# Nanobody substitutions against Cmr5

The target is Cmr5, a protein associated with the CRISPR type III-B/RAMP module, from an Acidobacteriota bacterium. Its site is a largely helical surface with adjoining loops, and the binder is a 120-residue nanobody (VHH).

Target sequence: MRNLAQKRARFALECVQEANRDLNETELEKFSSFAAGSPSVILQNGFGQALVFWLSKGKSRHLKVYDALGKWLKEQGFLKAFNADRRVELIEELCEMDQRKYLAAQKESLAFLEWYKRFANSNLGG

Starting nanobody: QVQLVETGGGLVQAGGSLRLSCAASGNFRSISLFGWFRQAPGKQRELVAAILLERFTAYADSVKGRFTISRDNTKGSVYLQMNSLKPEDTAVYYCAASNNGLDADEIAYWGRGTQVTVSS

In silico complex, binder last:
Amino acid sequence: MRNLAQKRARFALECVQEANRDLNETELEKFSSFAAGSPSVILQNGFGQALVFWLSKGKSRHLKVYDALGKWLKEQGFLKAFNADRRVELIEELCEMDQRKYLAAQKESLAFLEWYKRFANSNLGG
Amino acid sequence: QVQLVETGGGLVQAGGSLRLSCAASGNFRSISLFGWFRQAPGKQRELVAAILLERFTAYADSVKGRFTISRDNTKGSVYLQMNSLKPEDTAVYYCAASNNGLDADEIAYWGRGTQVTVSS
């Protein structure tokens, strides 16, 4: 039986493997660097604001992290849906959450990103 | 479908203020993310400010504290209040709309632009 920590790590690895397949070497370097700092952006700015910053920048590295979080939060039942054709829905759902659910989603996202950033940086050697 | 029309540009002295308006026609309320971009001659178009719903805002570092983006769902408009203007703010300013992000290459809806010129 997998516990939550094992599910989180497996899902994060799969998301990084997808990024490695989709991005060229130059974009992978930018992705790995961005992923390493992504928990700090949430901690410094708050969860919703971090997501708005990433969506506003909209480069492939931002969207890979954004989409990984959207997919994971959907998998964990925080979101009804996640759709890369209408990414604003993630933030719209966050706005409808009560404070307790919002803070739990933020905490879970931070825990996910600790695995995600480790995997993203373990793949730089190639 | 949404059409965007910018107004409020013009010539202003350094230290002055302007307010840009972006009037949206069509299904304004179906769009959650709006942005203001600018493009100076010979430069790439850059994001200046973004607003999601009426709630979350983001700004380029060069304009933080001087510019304020806002959205009026009743009028179907997005605004950019520009204070303490500098000559380096001289550019054509564009309104943009998206439900997917504000990467310039992926934006579905652009305005025609409005010129802002800041003299010394």

All structures and changes in binding described here are computed, and none is confirmed by measurement. Residues are numbered sequentially along each chain, not by an antibody convention.

In the starting model, CDR1 meets target Leu55, Val88 and Glu92. CDR2 lies across the helical surface around target Gln49, Val52 and Ile91, while CDR3 reaches target residues 55–59 and 84–88. Each mutant is compared with the template, meaning the best design so far, which at first is the starting nanobody.

Mutant 1. With Ser32Met, the binder is predicted to hold the target far less firmly. In the template, this CDR1 serine rests against target Val88 and hydrogen-bonds to target Glu92. The mutant gives no reliable model of the complex, so its contacts are unknown. Methionine lacks the hydroxyl and is much longer, which suggests both a lost bond and crowding. Ser32 stays.

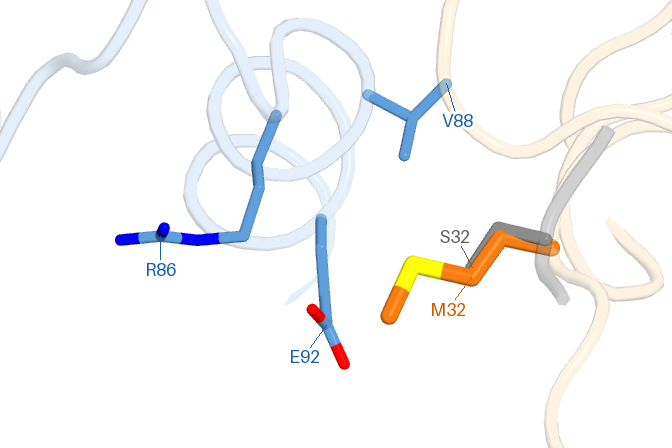
Ser32Met is shown with the old side chain in gray, the new one in orange, and target Arg86, Val88 and Glu92 in blue. Each close-up shows one of several predicted models, with close polar atoms joined by dashes; the description keeps to bonds found in a majority of the models.

Mutant 2. The computed effect of Ser32Ile on binding is strongly negative, and the binder cannot be placed with confidence. Isoleucine might seem a good partner for target Val88, but it branches close to the backbone and has no side-chain donor for target Glu92. Small size, the hydroxyl or both probably matter more here than extra hydrophobic surface. The template is unchanged.

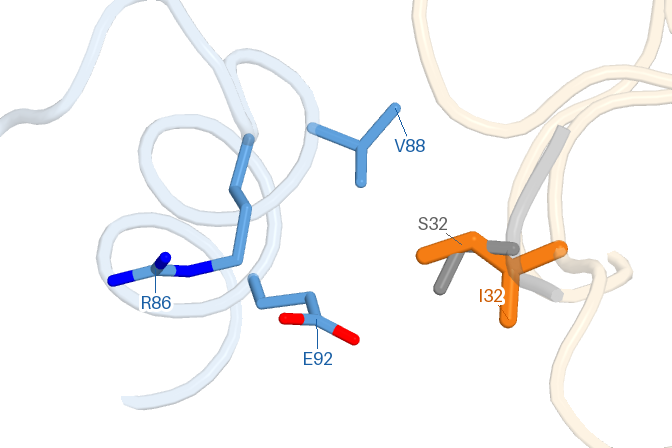
Ser32Ile is shown with target Arg86, Val88 and Glu92.

Mutant 3. The prediction for Leu52Thr places it far below the template. Leu52, in CDR2, sits on a hydrophobic patch formed by target Val52, Val88 and Ile91. No dependable pose emerges with threonine, which is shorter and partly polar and likely leaves that patch poorly covered. The substitution is dropped.

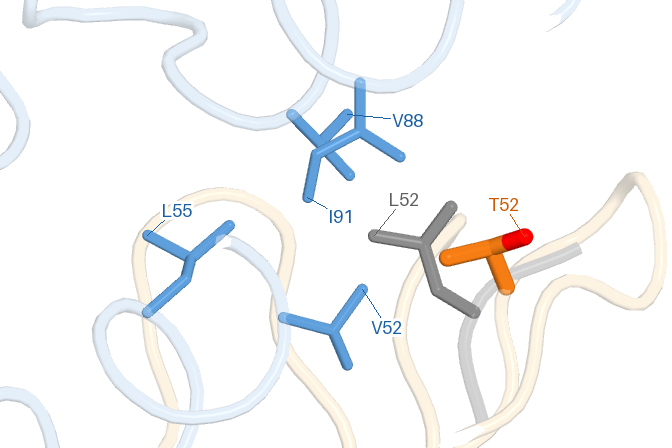
Leu52Thr is shown among target Val52, Leu55, Val88 and Ile91.

Mutant 4. After Asn99Asp, the predicted affinity for the target is lower. Asn99, in CDR3, lies against target Arg86 and Val88 and forms backbone-to-backbone hydrogen bonds with target Arg87 and Val88. Aspartate keeps the packing and adds a salt bridge to Arg86, and binder Leu33 gains contact with Val88. However, the backbone bond to Arg87 disappears, as do the bonds from binder Asn100 to the backbone of target Asp85 and Arg86. The new charge pair apparently does not make up for the disturbed hydrogen bonds, and Asn99 stays.

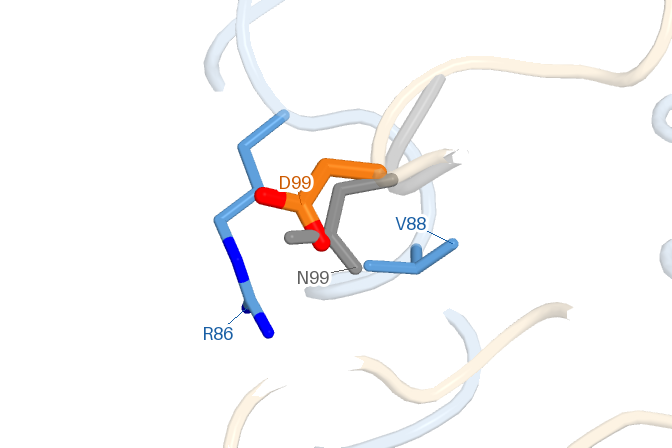
Asn99Asp is shown beside target Arg86 and Val88.

Mutant 5. Ala50Gln renders the modelled binder less sticky toward the target. Ala50, in CDR2, only grazes target Ser56, whereas glutamine hydrogen-bonds to it and the pose shifts. Binder Leu33 moves from target Leu55 to Ser56, and binder Leu52 and Leu53 pick up target Leu55 and Val88, respectively. Meanwhile, binder Ser32 loses its bond to target Glu92, and framework Leu47 leaves target Ser56. Making room for the longer side chain seems to cost more than the new contacts return, so Ala50 is retained.

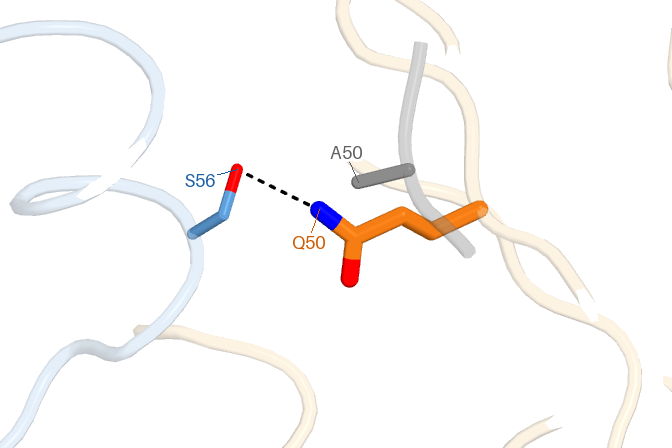
Ala50Gln is shown next to target Ser56.

Mutant 6. With Ser32Asn/Asp103Asn, the binder is expected to hold the target much less firmly. In the template, Ser32 bonds to target Glu92, while Asp103 in CDR3 touches target Gly58 and forms a salt bridge with target Lys59. The mutant has no trustworthy pose. The earlier results at position 32 cast suspicion on the larger side chain there, but the loss of charge at 103 is not separated from it. Neither substitution is kept.

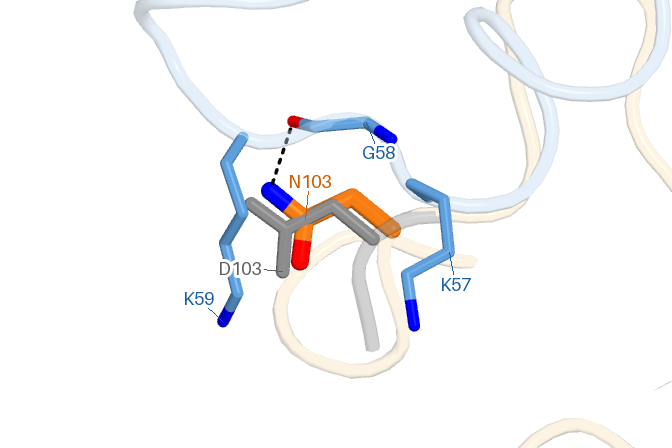
The Asp103Asn substitution is shown with target Lys57, Gly58 and Lys59.

Mutant 7. The predicted effect of Ser30Pro on binding is roughly neutral. Ser30, in CDR1, makes only glancing contact with target Arg86. With proline, the backbone at this position hydrogen-bonds to that arginine, but the added contact brings no clear benefit. The template keeps Ser30.

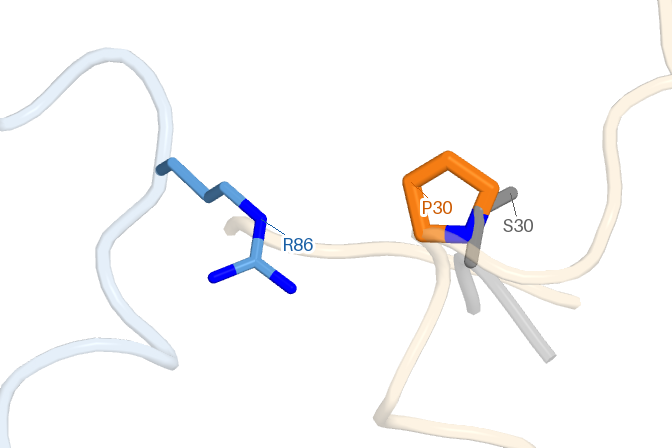
Ser30Pro is shown beside target Arg86.

Mutant 8. Modelling puts Leu33Ser far below the template. Leu33, in CDR1, packs against target Leu55, and the serine mutant yields no credible complex. A small polar side chain presumably cannot replace this contact between two leucines, even though serine suits the position next door. Leu33 stays.

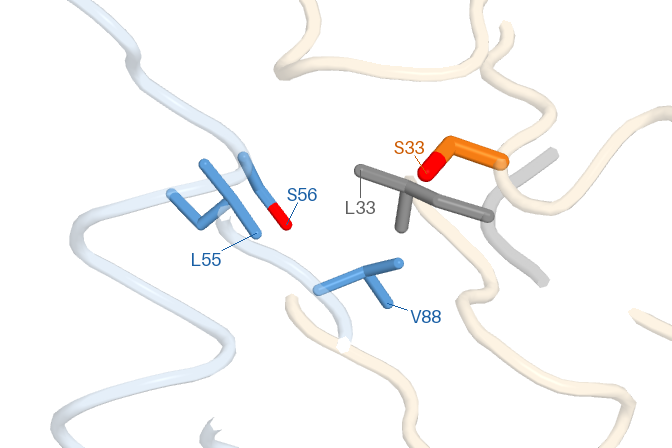
Leu33Ser is shown with target Leu55, Ser56 and Val88.

Mutant 9. After Asp103Ser, the computed affinity is higher. This CDR3 position gives up its salt bridge with target Lys59, stays in contact with target Gly58 and gains a hydrogen bond to that glycine's backbone. A carboxylate is costly to strip of water, so a small neutral residue that bonds to the main chain may be the better fit for this loop. The mutant becomes the template.

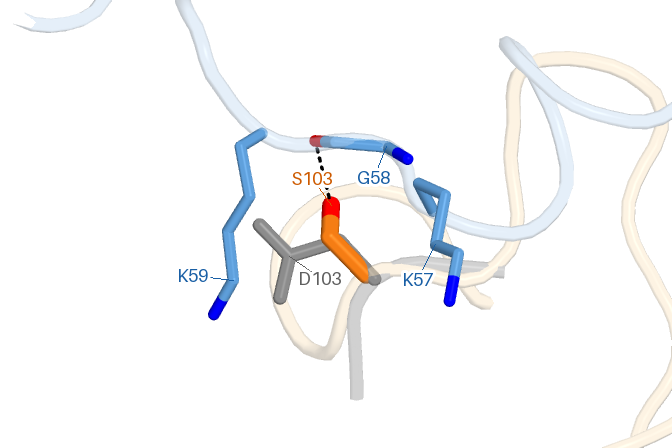
Asp103Ser is shown with target Lys57, Gly58 and Lys59.

Mutant 10. Ala58Val is predicted to make the binder stickier toward the target. In the current template, this CDR2 alanine just brushes target Ser56. Valine packs against target Val52, Phe53 and Ser56, so its added methyl groups probably fill spare room along the helix and bury more nonpolar surface. Val58 is carried forward with Ser103.

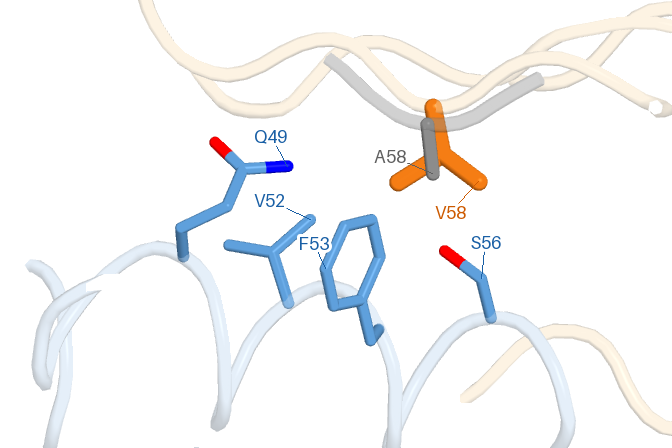
Ala58Val is shown with target Gln49, Val52, Phe53 and Ser56.

Mutant 11. With Leu52Met/Phe56Tyr, the modelled binder holds the target about as firmly as before. Both positions are in CDR2. Methionine covers target Val52, Val88 and Ile91 as leucine does. Tyrosine keeps the ring's contacts with target Gly48, Gln49, Val52 and Ile91, but not with Cys95. The pair largely preserves the hydrophobic coverage, which may explain the even result, and it is not adopted.

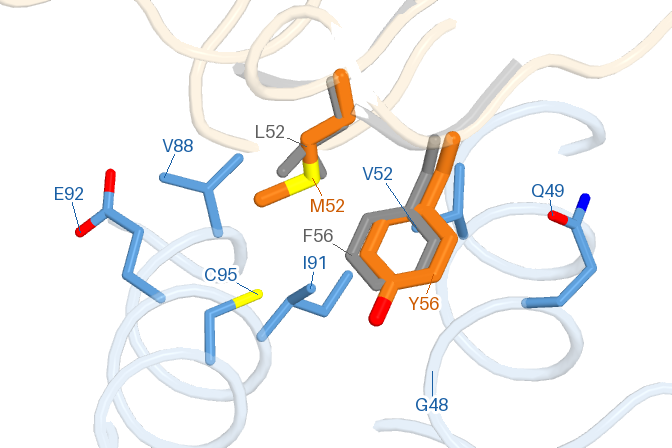
Leu52Met/Phe56Tyr is shown with target Gly48, Gln49, Val52, Val88, Ile91, Glu92 and Cys95.

Mutant 12. The computed effect of Leu52Phe/Gly101Asn on binding is positive. Phenylalanine retains the contacts with target Val52, Val88 and Ile91 and extends to Glu92. In CDR3, Gly101 hardly reaches target Leu55, whereas asparagine lies against target Leu55, Gly58 and Leu63. Binder Asn100 also readjusts, gaining hydrogen bonds to target Arg87 and the Ala84 backbone, losing one to the Arg86 backbone, and moving its packing from Asp85 to Arg87. Binder Phe56 loses contact with target Cys95. Fuller packing plausibly explains the gain, although neither substitution can be credited alone. Both enter the template.

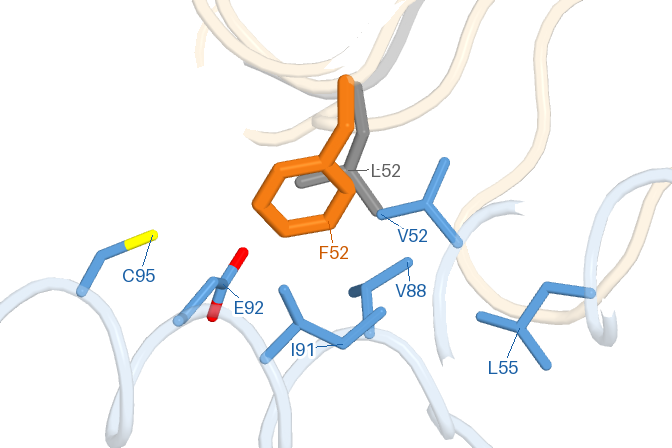
The Leu52Phe substitution is shown among target Val52, Leu55, Val88, Ile91, Glu92 and Cys95.

Mutant 13. The prediction for Asn99Tyr places it about level with the template. Tyrosine keeps the backbone bonds to target Arg87 and Val88 and still leans on Arg86, but no longer packs against Val88. Binder Ser32 shifts its packing from target Val88 to Glu92, while binder Leu33 picks up Val88. A backbone bond from binder Ser30 to target Arg86 is lost, along with the packing of binder Ser103 on target Gly58. Taken with Asn99Asp, this suggests that intact backbone pairing matters more here than side-chain size. Asn99 stays.

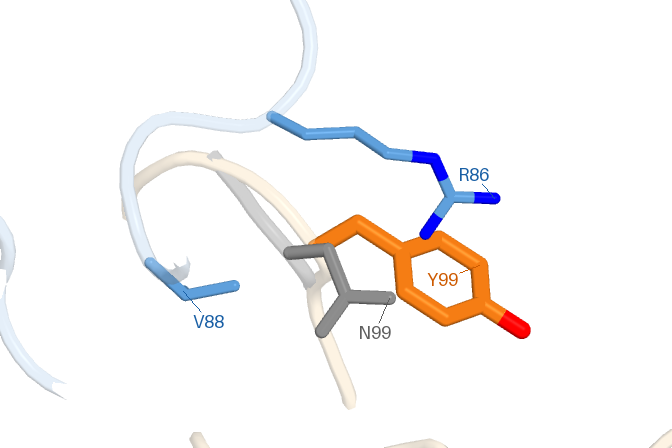
Asn99Tyr is shown beside target Arg86 and Val88.

Mutant 14. After Asn100Thr, the expected affinity is about the same. Asn100, in CDR3, hydrogen-bonds to the backbone of target Ala84 and Asp85, and both bonds to and rests on target Arg87. Threonine replaces all this with packing against Asp85. The contacts do not explain why the loss costs so little. The template is unchanged.

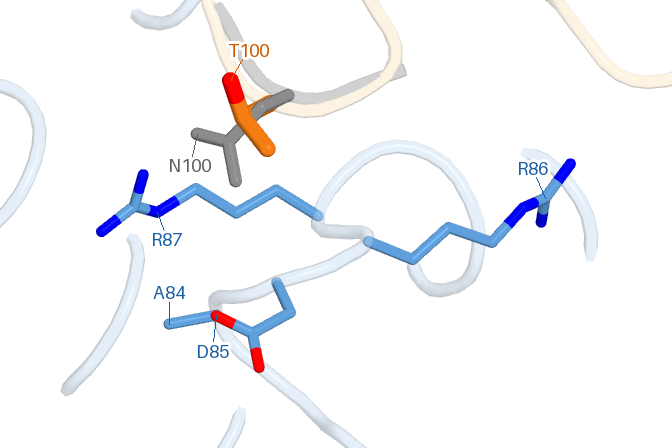
Asn100Thr is shown with target Ala84, Asp85, Arg86 and Arg87.

Mutant 15. Ala50Tyr/Phe52Met renders the binder far less sticky in the prediction. In the template's CDR2, Ala50 skims target Ser56, and Phe52 covers target Val52, Val88, Ile91 and Glu92. The mutant cannot be positioned reliably. Methionine is tolerated in mutant 11 and a larger residue at 50 is unfavorable in mutant 5, so crowding by tyrosine is the likelier cause, though losing the Phe52 ring may contribute. Neither substitution is kept.

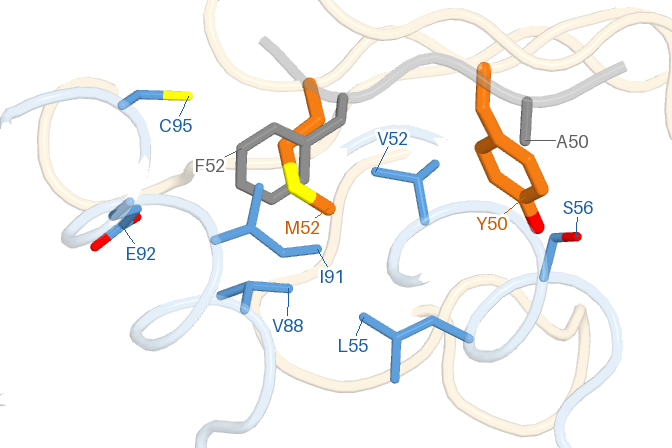
Ala50Tyr/Phe52Met is shown with target Val52, Leu55, Ser56, Val88, Ile91, Glu92 and Cys95.

The best design overall is mutant 12, which carries Leu52Phe/Ala58Val/Gly101Asn/Asp103Ser. It is predicted to bind far better than the starting nanobody, and its interface is modelled with confidence.

Final nanobody: QVQLVETGGGLVQAGGSLRLSCAASGNFRSISLFGWFRQAPGKQRELVAAIFLERFTVYADSVKGRFTISRDNTKGSVYLQMNSLKPEDTAVYYCAASNNNLSADEIAYWGRGTQVTVSS

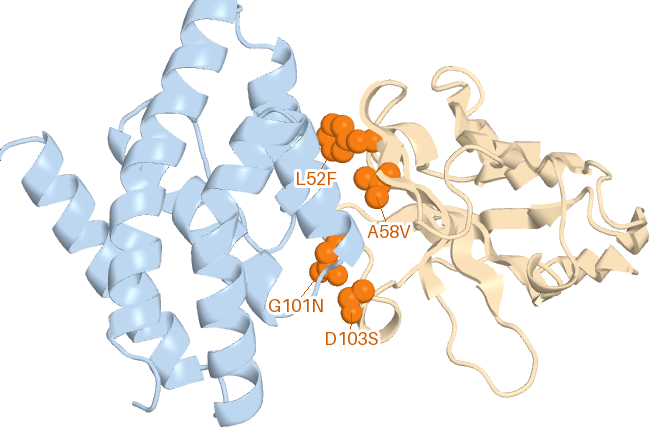
The whole final complex is shown with the target in pale blue, the binder in pale orange and the side chains that differ from the start as orange spheres.

Against this target, the predictions favor hydrophobic coverage of the helices. Binder position 52 suits a sizeable nonpolar residue over target Val52, Val88 and Ile91, and the best result pairs phenylalanine there with Asn101 beside target Leu55. Leucine at binder position 33, valine at 58 and an aromatic ring at 56 complete the packing, although only aromatics are sampled at 56.

Among the polar contacts, the predictions favor serine at binder position 32, facing target Glu92, and at 103, facing the backbone of target Gly58. They also favor keeping binder position 99 paired with the backbone of target Arg87 and Val88, which asparagine and tyrosine both allow. Binder positions 30 and 100 tolerate proline and threonine, respectively. The binder substitutions to avoid are larger side chains at 32 or 50, small polar ones at 33 or 52, and aspartate at 99, despite the salt bridge it offers.